# Designing a two-helix binder for the C-terminal domain of Spo0A

The most distinctive feature of this site is a tyrosine close to the end of the target's chain. It offers a broad aromatic ring with a polar hydroxyl at its tip, and its neighbors are a phenylalanine on one side and a glutamate on the other. A binder that settles here has to deal with grease, polarity and negative charge within a few residues.

The target is the C-terminal domain of Spo0A, a sporulation initiation factor, from Anaerostipes caccae. Spo0A is the transcription factor that commits spore-forming bacteria to sporulation. The binder is a minibinder of 63 residues that meets the target with two helices. Every structure and every outcome here is computed: the effects come from a structure prediction model's view of the interface, and no experiment has confirmed them.

Target sequence: MIHINQLLNQTVSGTQHLDLSGKISKLLKQLGITPNLKGYLYLRQAIEIGVRDPSVFDGITKRLYPHIAEQNHTTSTSVERTIRHAIDTVWSKGNKELFWSITQTCTMERPTNSQFIIQLAEYFTEY
Starting binder: NNLSEEEEKKILIKILAKKMKEIKKMMKEIRKNFGGSEEGKEEIKELKKRLSIYFDIVLDLMQ

The two are predicted to dock like this:
């Protein structure tokens, strides 16, 4: 049995070891999205933007995807498809149970791109 | 009492994630009701430290 109080004491005396980008990267890897995929890059960017400016979620297709597409010299359609493929990989071969655990969702259904991005951004909010 | 180490980690991750969600709700309420006060700012600072600790523990458990 792991003792939470002992872990708390160790962490409180230390410094933070990962910035937001590093923490997002580690979670994506644990979900089964490998770092060499474009979907990994696009998802990290999408989640980071959403944590810093949640208002972008009022227009994911009209604001978020075009911004990522511009940063990566591609199209919004390609960004959407690449993210969809990465999420499909989590649901076919990855750790979808981990996603449900950390987001506290009750549904067993595959999330939409927007739901996936928003729920992970909310998980990292206030970090 | 015969839970595997992997099952114990999954349970602990769920518990910690729920605590993190509760901390975020508390911070939201404090900002709404007391966000301009120094007492509110201090309480949010303490909750952020706790949130960061729980997040790091969850990442360590995800191996």
């Amino acid at each position: 049995m792991i003792h939470i109080n002992q872990l708390l004491n160790q962490t409180v005396s230390g410094t933070q070891h990962l910035d937001l980008s590093g923490k997002i990267s580690k979670l994506l890897k644990q979900l089964g999205i490998t770092p060499n995929l474009k979907g990994y890059l696009y998802l990290r960017q999408a989640i980071e933007i959403g944590v810093r400016d949640p208002s972008v979620f009022d227009g994911i297709t009209k604001r978020l995807y075009p911004h990522i597409a511009e940063q990566n010299h591609t199209t919004s359609t390609s960004v959407e498809r690449t993210i969809r493929h990465a999420i499909d990989t989590v649901w076919s071969k990855g750790n979808k149970e981990l996603f449900w655990s950390i987001t506290q969702t009750c549904t067993m259904e595959r999330p939409t791109n927007s739901q996936f991005i928003i729920q992970l951004a909310e998980y990292f909010t206030e970090y | 009492n015969n839970l595997s180490e992997e099952e114990e980690k999954k349970i602990l991750i769920k518990i910690l994630a729920k605590k993190m969600k509760e901390i975020k709700k508390m911070m939201k309420e404090i900002r709404k009701n007391f966000g301009g006060s120094e007492e509110g700012k201090e309480e949010i600072k303490e909750l952020k430290k706790r949130l960061s600790i729980y997040f790091d523990i969850v990442l360590d458990l995800m191996q």

The tyrosine is Tyr123 of the target, flanked by Glu122 and Phe124, with Glu126 just beyond. Lys23 and Lys26 of the target lie within reach of the same part of the binder. Further along, the surface turns oily, with Ile4, Leu7 and Leu8 on one target helix and Leu98 and Ile102 on another. In the starting model, the binder's first helix places Lys24 and Arg31 near the acidic end of the target, while its second helix lays Phe55 against Tyr123 and Phe124. Each variant below is compared with the template, meaning the best design so far.

1. The first edit is Ile57Leu, on the binder's second helix. In the template, Ile57 rests against Leu7 and Leu8 of the target, in the oily part of the site. In comparison to the template, the binder carrying Ile57Leu shows essentially no change in predicted affinity for the target. The modelled leucine keeps both leucine contacts and adds Thr11, while Ile53 of the binder lets go of the target's Val12. The two side chains are equally greasy and nearly the same size, which probably explains the even result. The template stays as it was.

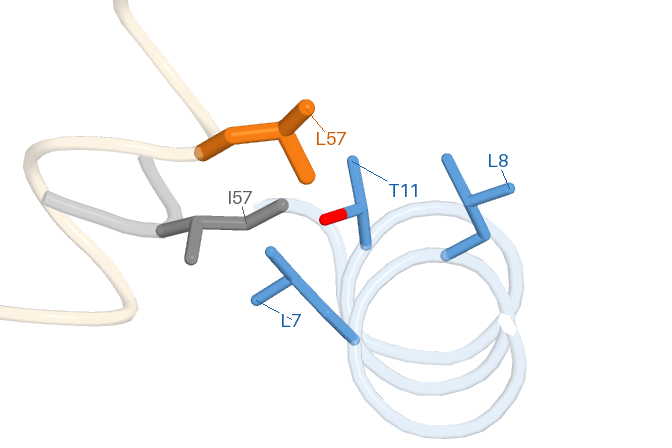
Ile57Leu in close-up, with the old side chain in gray, the new one in orange and the target's Leu7, Leu8 and Thr11 in blue. Here and below, any dashes link polar atoms that lie close in one sampled model; only those that persist from model to model count as bonds in the text.

2. Next comes Arg50Glu, also on the second helix, which swaps a positive charge for a negative one. Arg50 has no steady contact with the target. If the binder is given Arg50Glu, it will likely bind the target better, according to the prediction. Yet Glu50 makes no steady contact either. Elsewhere, the binder's Asp56 gains a contact with Gln16 of the target, and Ile53 loses Val12. These shifts don't explain the gain. Relief of crowded positive charge beside Lys48 and Lys49 is one possibility, but only that. Arg50Glu is carried forward into the template.

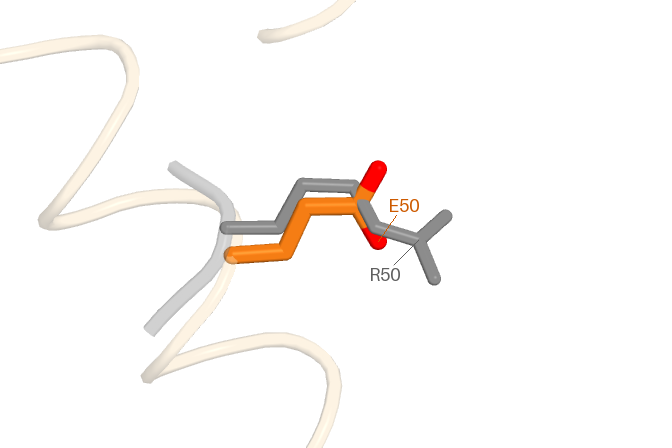
Arg50Glu in close-up, with no target residue near enough to be drawn.

3. Ile57Leu returns, this time on the template that carries Glu50. Here Ile57 is modelled against the target's Leu8 alone. The Ile57Leu variant, set against the template, is predicted to be a roughly equivalent binder of the target. Leu57 now touches Leu7 and Thr11 instead of Leu8, and the binder's Asp56 picks up a contact with Thr15. The partners differ, but one greasy side chain still replaces another of similar size, so the oily surface probably accepts either shape. Ile57 remains in the template.

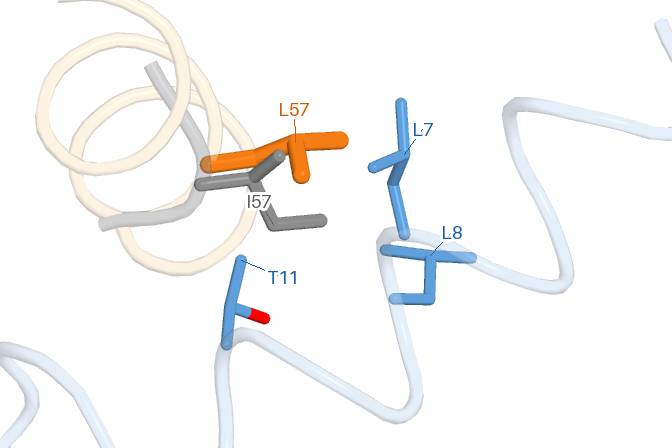
Ile57Leu on the template with Glu50, shown with the target's Leu7, Leu8 and Thr11.

4. Arg31Phe changes the far end of the binder's first helix. Arg31 forms a salt bridge with Glu126 of the target, pairing opposite charges near the end of the target's chain. With Arg31Phe, the binder appears, in the prediction, to bind the target much less tightly. The model doesn't settle on a trustworthy placement for this variant, so no new contacts can be read from it. A likely reason is that phenylalanine has no charge with which to answer Glu126. Arg31 stays.

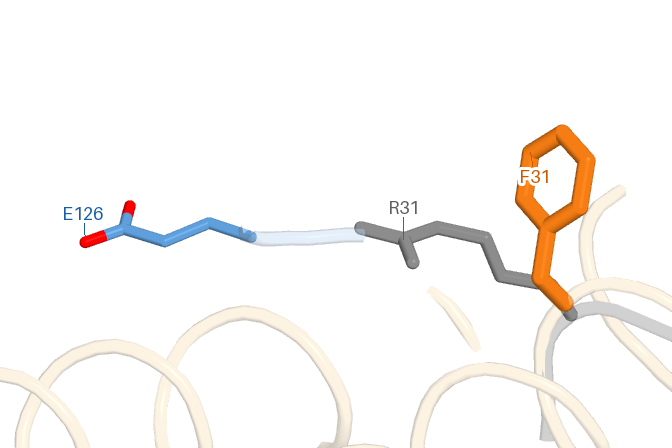
Arg31Phe in close-up, with the target's Glu126.

5. Lys18Arg exchanges one positively charged side chain for another on the first helix. Lys18 sits at the margin of the interface and makes only slight contact with the target's Gln104. With Lys18Arg installed, the binder is expected to prove about equivalent to the template. Arg18 grazes Gln104 just as its predecessor did. Small changes appear elsewhere: the binder's Glu5 reaches Ile2, Asp60 reaches Thr11 and Leu61 reaches Leu7, while Ile13 loses Leu98. The charge is preserved at a spot with little contact, which probably accounts for the even outcome. Lys18 is kept.

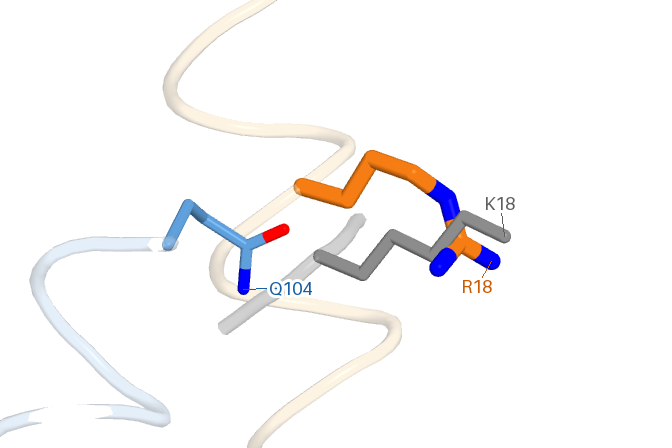
Lys18Arg in close-up, with the target's Gln104.

6. Leu16Tyr puts a larger side chain with a polar hydroxyl on the first helix. Leu16 lies against Ile4 of the target, one greasy surface on another. In comparison to the template, the binder carrying Leu16Tyr shows a loss of predicted affinity for the target. Tyr16 holds no steady contact, and two neighboring contacts go as well: the binder's Leu12 leaves Leu7, and Ile57 leaves Leu8. The tyrosine is probably too bulky to fit where the leucine did. The template keeps Leu16.

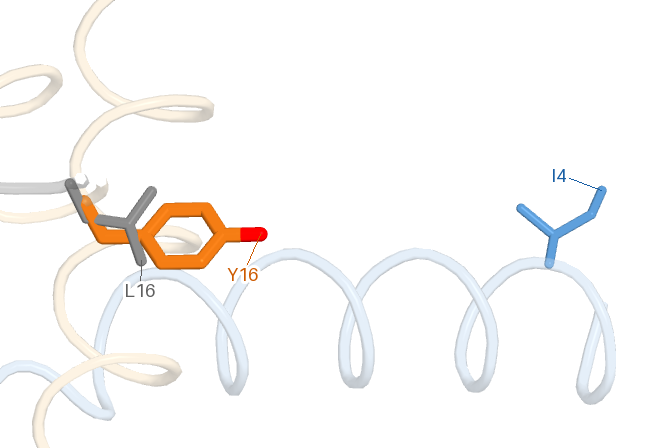
Leu16Tyr in close-up, with the target's Ile4.

7. Leu59Phe brings an aromatic ring to the second helix. Leu59 touches Thr15 and Lys23 of the target, close to the aromatic pair at the chain's end. If the binder is given Leu59Phe, it will likely bind the target far better, by the model's estimate. Phe59 meets Lys23, Lys26, Tyr123 and Phe124, and the backbone at position 59 gains a hydrogen bond to Lys26. Its contact with Thr15 is gone. The likely reason is that a flat aromatic ring suits a surface that itself offers a tyrosine and a phenylalanine. Leu59Phe joins Arg50Glu in the template.

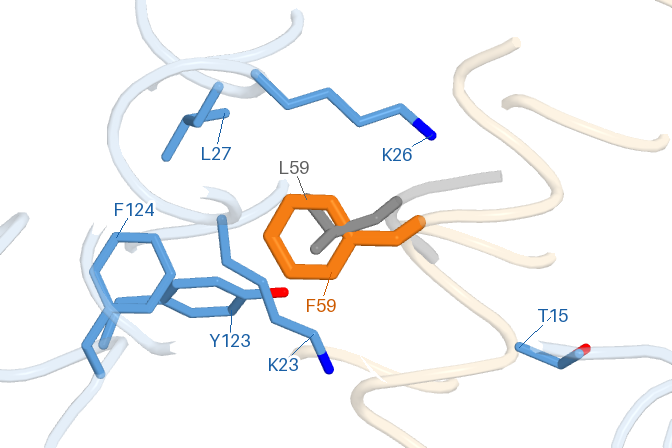
Leu59Phe in close-up, with the target's Thr15, Lys23, Lys26, Leu27, Tyr123 and Phe124.

8. Asp60Glu keeps the negative charge next door to Phe59 but lengthens the side chain. Asp60 hydrogen-bonds to Thr15 of the target and packs against it. The Asp60Glu variant, set against the template, is predicted to be an approximately equivalent binder of the target. This is despite real losses in the model: Glu60 has no steady contact with the target, the binder's Leu12 drops Leu7, and Gln63 drops Lys26. The contacts alone would suggest a penalty, so the Thr15 bond perhaps contributes little. Asp60 stays in place.

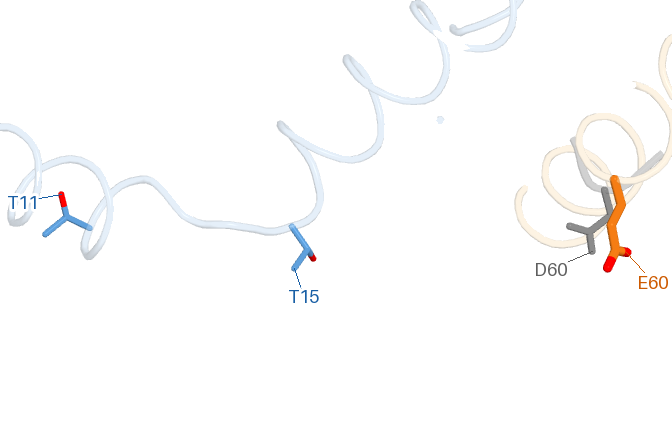
Asp60Glu in close-up, with the target's Thr11 and Thr15.

9. Ile53Val trims a greasy side chain on the second helix. Ile53 has only a faint contact with the target's Leu8. With Ile53Val, the binder appears, in the prediction, to bind the target about as tightly as before. The slightly smaller valine trades that faint contact for an equally faint one with Val12. Both side chains are greasy, and neither is much engaged, so there is probably little here to win or lose. The template keeps Ile53.

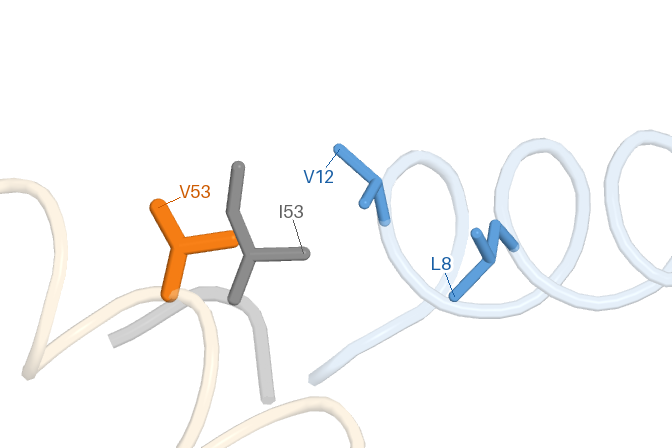
Ile53Val in close-up, with the target's Leu8 and Val12.

10. Phe55Ala cuts an aromatic ring on the second helix down to a single methyl group. Phe55 packs against three target residues, Tyr123, Phe124 and Tyr127, all of them aromatic. With Phe55Ala installed, the binder is expected to prove far inferior to the template. Ala55 retains only Tyr127. Alanine is probably too small to cover the surface that the ring covered, which leaves Tyr123 and Phe124 without this partner. Phe55 remains.

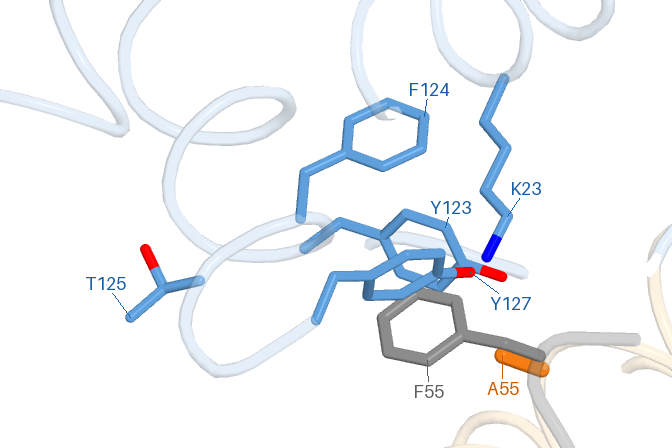
Phe55Ala in close-up, with the target's Lys23, Tyr123, Phe124, Thr125 and Tyr127.

11. Lys24Glu reverses a charge on the first helix. The side chain of Lys24 hydrogen-bonds to the target's backbone at Glu122 and Tyr123. In comparison to the template, the binder carrying Lys24Glu shows a large loss of predicted affinity for the target. The model offers no dependable pose for the variant, so its contacts are unknown. Glutamate brings a negative charge to a stretch where the target already has Glu122 and Glu126, and repulsion is the likely trouble. The template holds on to Lys24.

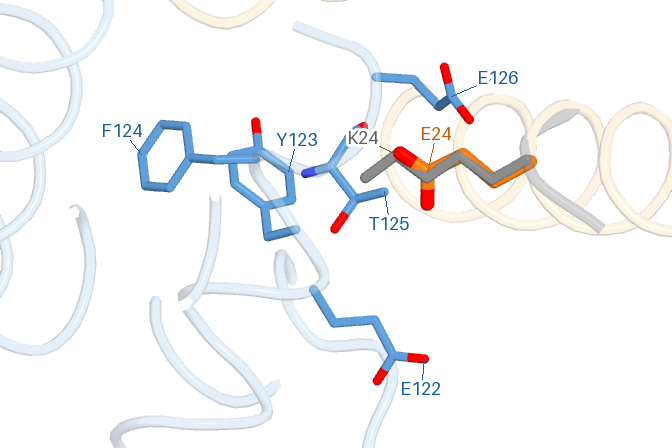
Lys24Glu, laid onto the pose of the earlier design, with the target's Glu122, Tyr123, Phe124, Thr125 and Glu126.

12. Met20Gln sits one helical turn before Lys24 and replaces a greasy side chain with a polar one of similar length. Met20 packs against Tyr123 of the target. If the binder is given Met20Gln, it will likely bind the target better, the prediction suggests. Gln20 still packs against Tyr123 and adds a hydrogen bond to it, while Met62 on the binder's second helix gains a contact with Ile102. The probable advantage is that glutamine can satisfy the tyrosine's polar side as well as lie against it. Met20Gln is carried forward, alongside Arg50Glu and Leu59Phe.

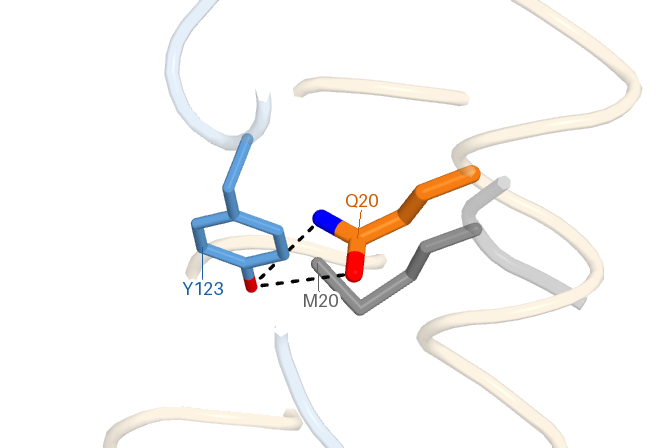
Met20Gln in close-up, with the target's Tyr123.

13. Lys24Glu is tried again, now with Gln20 close by. Lys24 still hydrogen-bonds to the backbone of the target's Glu122 and Tyr123, and it also packs against Thr125. The Lys24Glu variant, set against the template, is predicted to be a far weaker binder of the target. Once more the model finds no placement worth trusting. The new glutamine doesn't alter the basic mismatch, which is probably still negative charge facing negative charge. Lys24 stays.

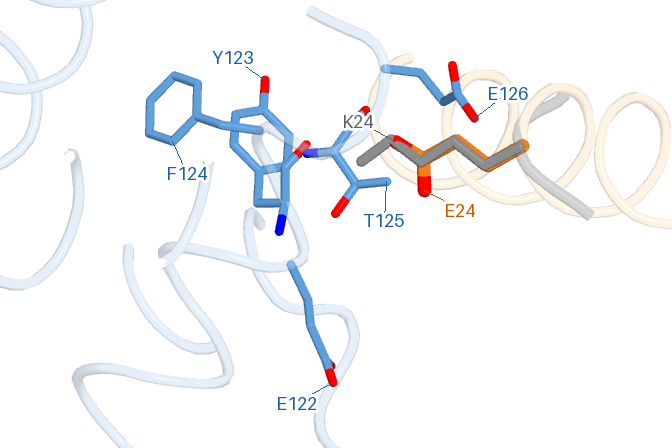
Lys24Glu on the template with Gln20, laid onto the earlier design's pose, with the target's Glu122, Tyr123, Phe124, Thr125 and Glu126.

14. Leu61Met swaps a branched greasy side chain for a straighter, more flexible one near the end of the second helix. Leu61 packs against Leu7 of the target. With Leu61Met, the binder appears, by prediction, to bind the target about as tightly as the template. Met61 has a looser hold on Leu7 than the leucine had. Both side chains are greasy and of similar bulk, so the exchange probably costs little at this single contact. Leu61 is retained.

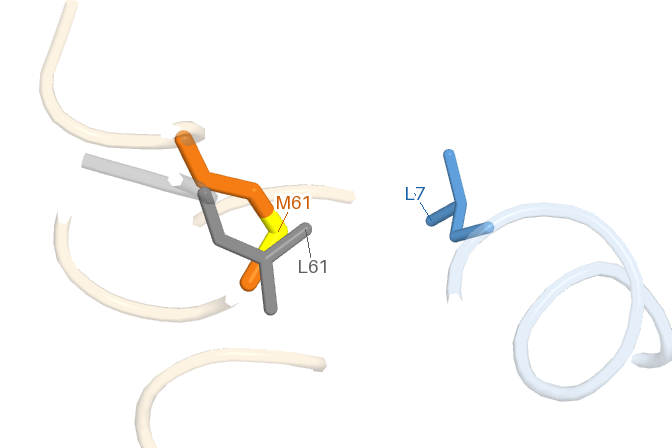
Leu61Met in close-up, with the target's Leu7.

15. Lys24Asn replaces the same lysine with a shorter, uncharged, polar side chain. The contacts at stake are those seen before: hydrogen bonds to the target's backbone at Glu122 and Tyr123, and packing on Thr125. With Lys24Asn installed, the binder is expected to prove far inferior to the template. Here too the model reaches no firm pose. Asparagine adds no negative charge, so repulsion can't be the whole story at this position. Losing lysine's positive charge, its length or both is the likelier common thread. Lys24 is kept.

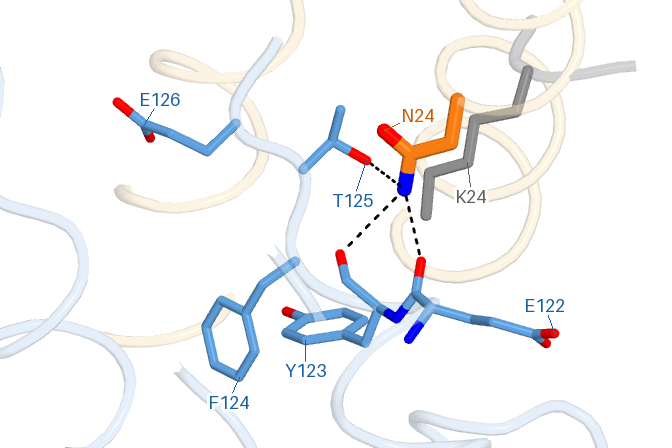
Lys24Asn in close-up, with the target's Glu122, Tyr123, Phe124, Thr125 and Glu126.

16. Phe55Ile replaces the aromatic ring with a side chain that is still greasy and fairly large. In the current template, Phe55 packs against Lys23, Tyr123, Phe124 and Tyr127 of the target. In comparison to the template, the binder carrying Phe55Ile shows a large loss of predicted affinity for the target. Ile55 keeps Lys23, Tyr123 and Tyr127 but gives up Phe124. Grease alone seems not to be enough, and the flat ring is probably what this aromatic cluster favors. Phe55 stays.

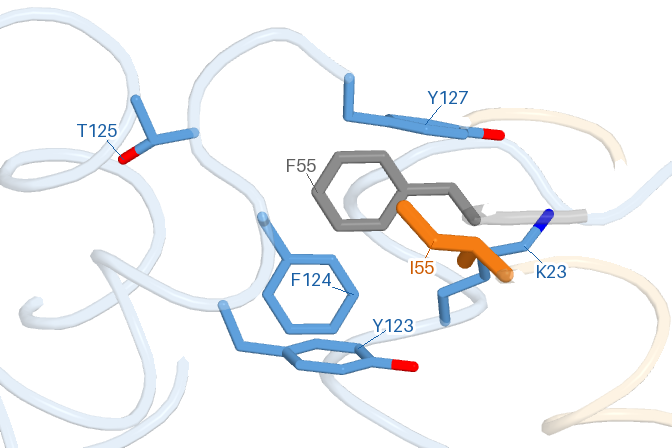
Phe55Ile in close-up, with the target's Lys23, Tyr123, Phe124, Thr125 and Tyr127.

17. Gln20Tyr places a large aromatic side chain where the template has glutamine. Gln20 hydrogen-bonds to Tyr123 of the target and packs against it. If the binder is given Gln20Tyr, it will likely bind the target far worse, the model indicates. Tyr20 does pack on Tyr123 and hydrogen-bonds to its backbone, and the binder's Lys21 and Lys24 gain bonds to the backbone of Thr103 and Thr125. However, Ala17 loses Gln104, Arg31 loses its salt bridge with Glu126, and Met27 moves from Glu126 to Tyr127. The extra bulk probably disturbs the fit of the helix around it. Gln20 is kept.

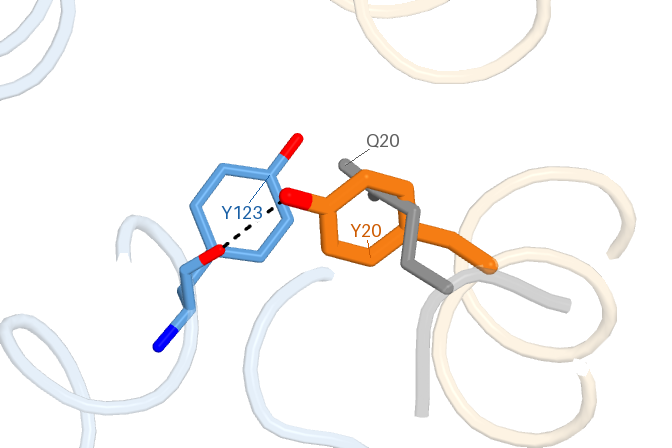
Gln20Tyr in close-up, with the target's Tyr123.

18. Phe59Trp enlarges the aromatic ring on the second helix. Phe59 packs against Lys23, Lys26, Leu27, Tyr123 and Phe124 of the target, and its backbone hydrogen-bonds to Lys26. The Phe59Trp variant, set against the template, is predicted to be a far weaker binder of the target. Trp59 keeps only Lys23 and Lys26, without the backbone bond. The binder's Gln20 also loses its bond to Tyr123, and Asp56 loses both its salt bridge with Lys23 and its hydrogen bond to His17. Tryptophan is still aromatic, so size is the likely problem. Phe59 stays.

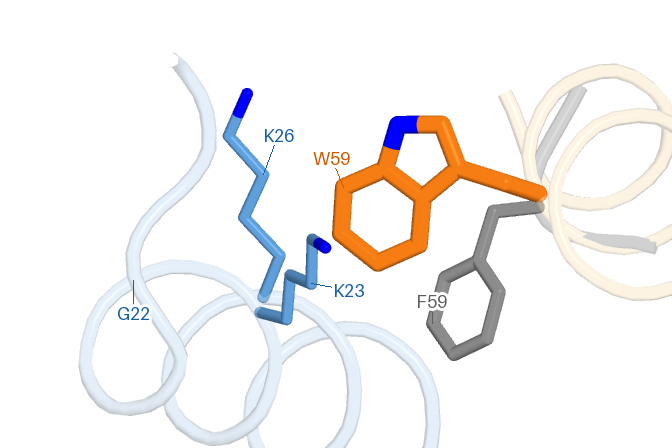
Phe59Trp, with the old binder laid onto the new pose and the target's Gly22, Lys23 and Lys26 drawn.

The overall best design is therefore the starting binder with three edits, Arg50Glu, Leu59Phe and Met20Gln. It is predicted to bind far better than the starting design.

Final binder: NNLSEEEEKKILIKILAKKQKEIKKMMKEIRKNFGGSEEGKEEIKELKKELSIYFDIVFDLMQ

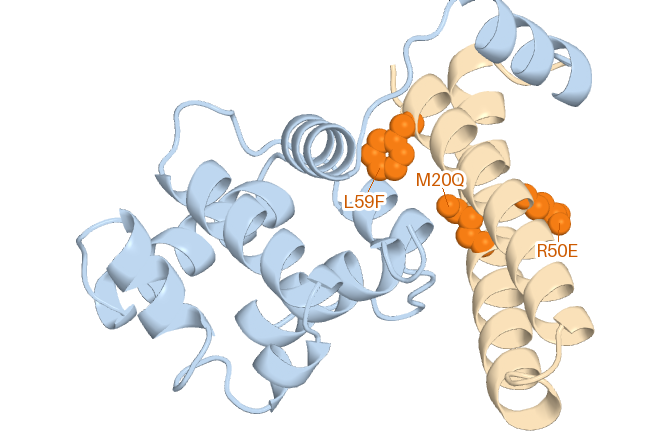
The whole final complex, with the target in pale blue, the binder in pale orange and the side chains that differ from the start as orange spheres.

What does this target want from a binder? The predictions favor aromatic rings of the right size against Tyr123 and Phe124. At position 55, phenylalanine is preferred over both alanine and isoleucine. At position 59, it is preferred over smaller leucine and larger tryptophan. Facing Tyr123 from the first helix, position 20 favors glutamine, which can pack and hydrogen-bond at once, over methionine and over bulky tyrosine.

The acidic end of the target calls for positive charge. Position 24 favors lysine over glutamate and asparagine, so a long, positively charged side chain is the safest choice there. Position 31 favors arginine opposite Glu126, although phenylalanine is the only alternative tried. In the oily region, leucine at position 16 is favored over tyrosine, again on the strength of one comparison.

Glutamate is favored over arginine at position 50, but the contacts don't show why, so that preference is a weak basis for a general rule. Other places look forgiving of close substitutes: isoleucine or leucine at 57, isoleucine or valine at 53, leucine or methionine at 61, lysine or arginine at 18, and aspartate or glutamate at 60. Bolder changes at those positions remain untested.

The predictions advise against negative charge near Glu122 and Glu126, against shrinking or flattening out the aromatic contacts with non-aromatic side chains, and against adding bulk where the fit is already close.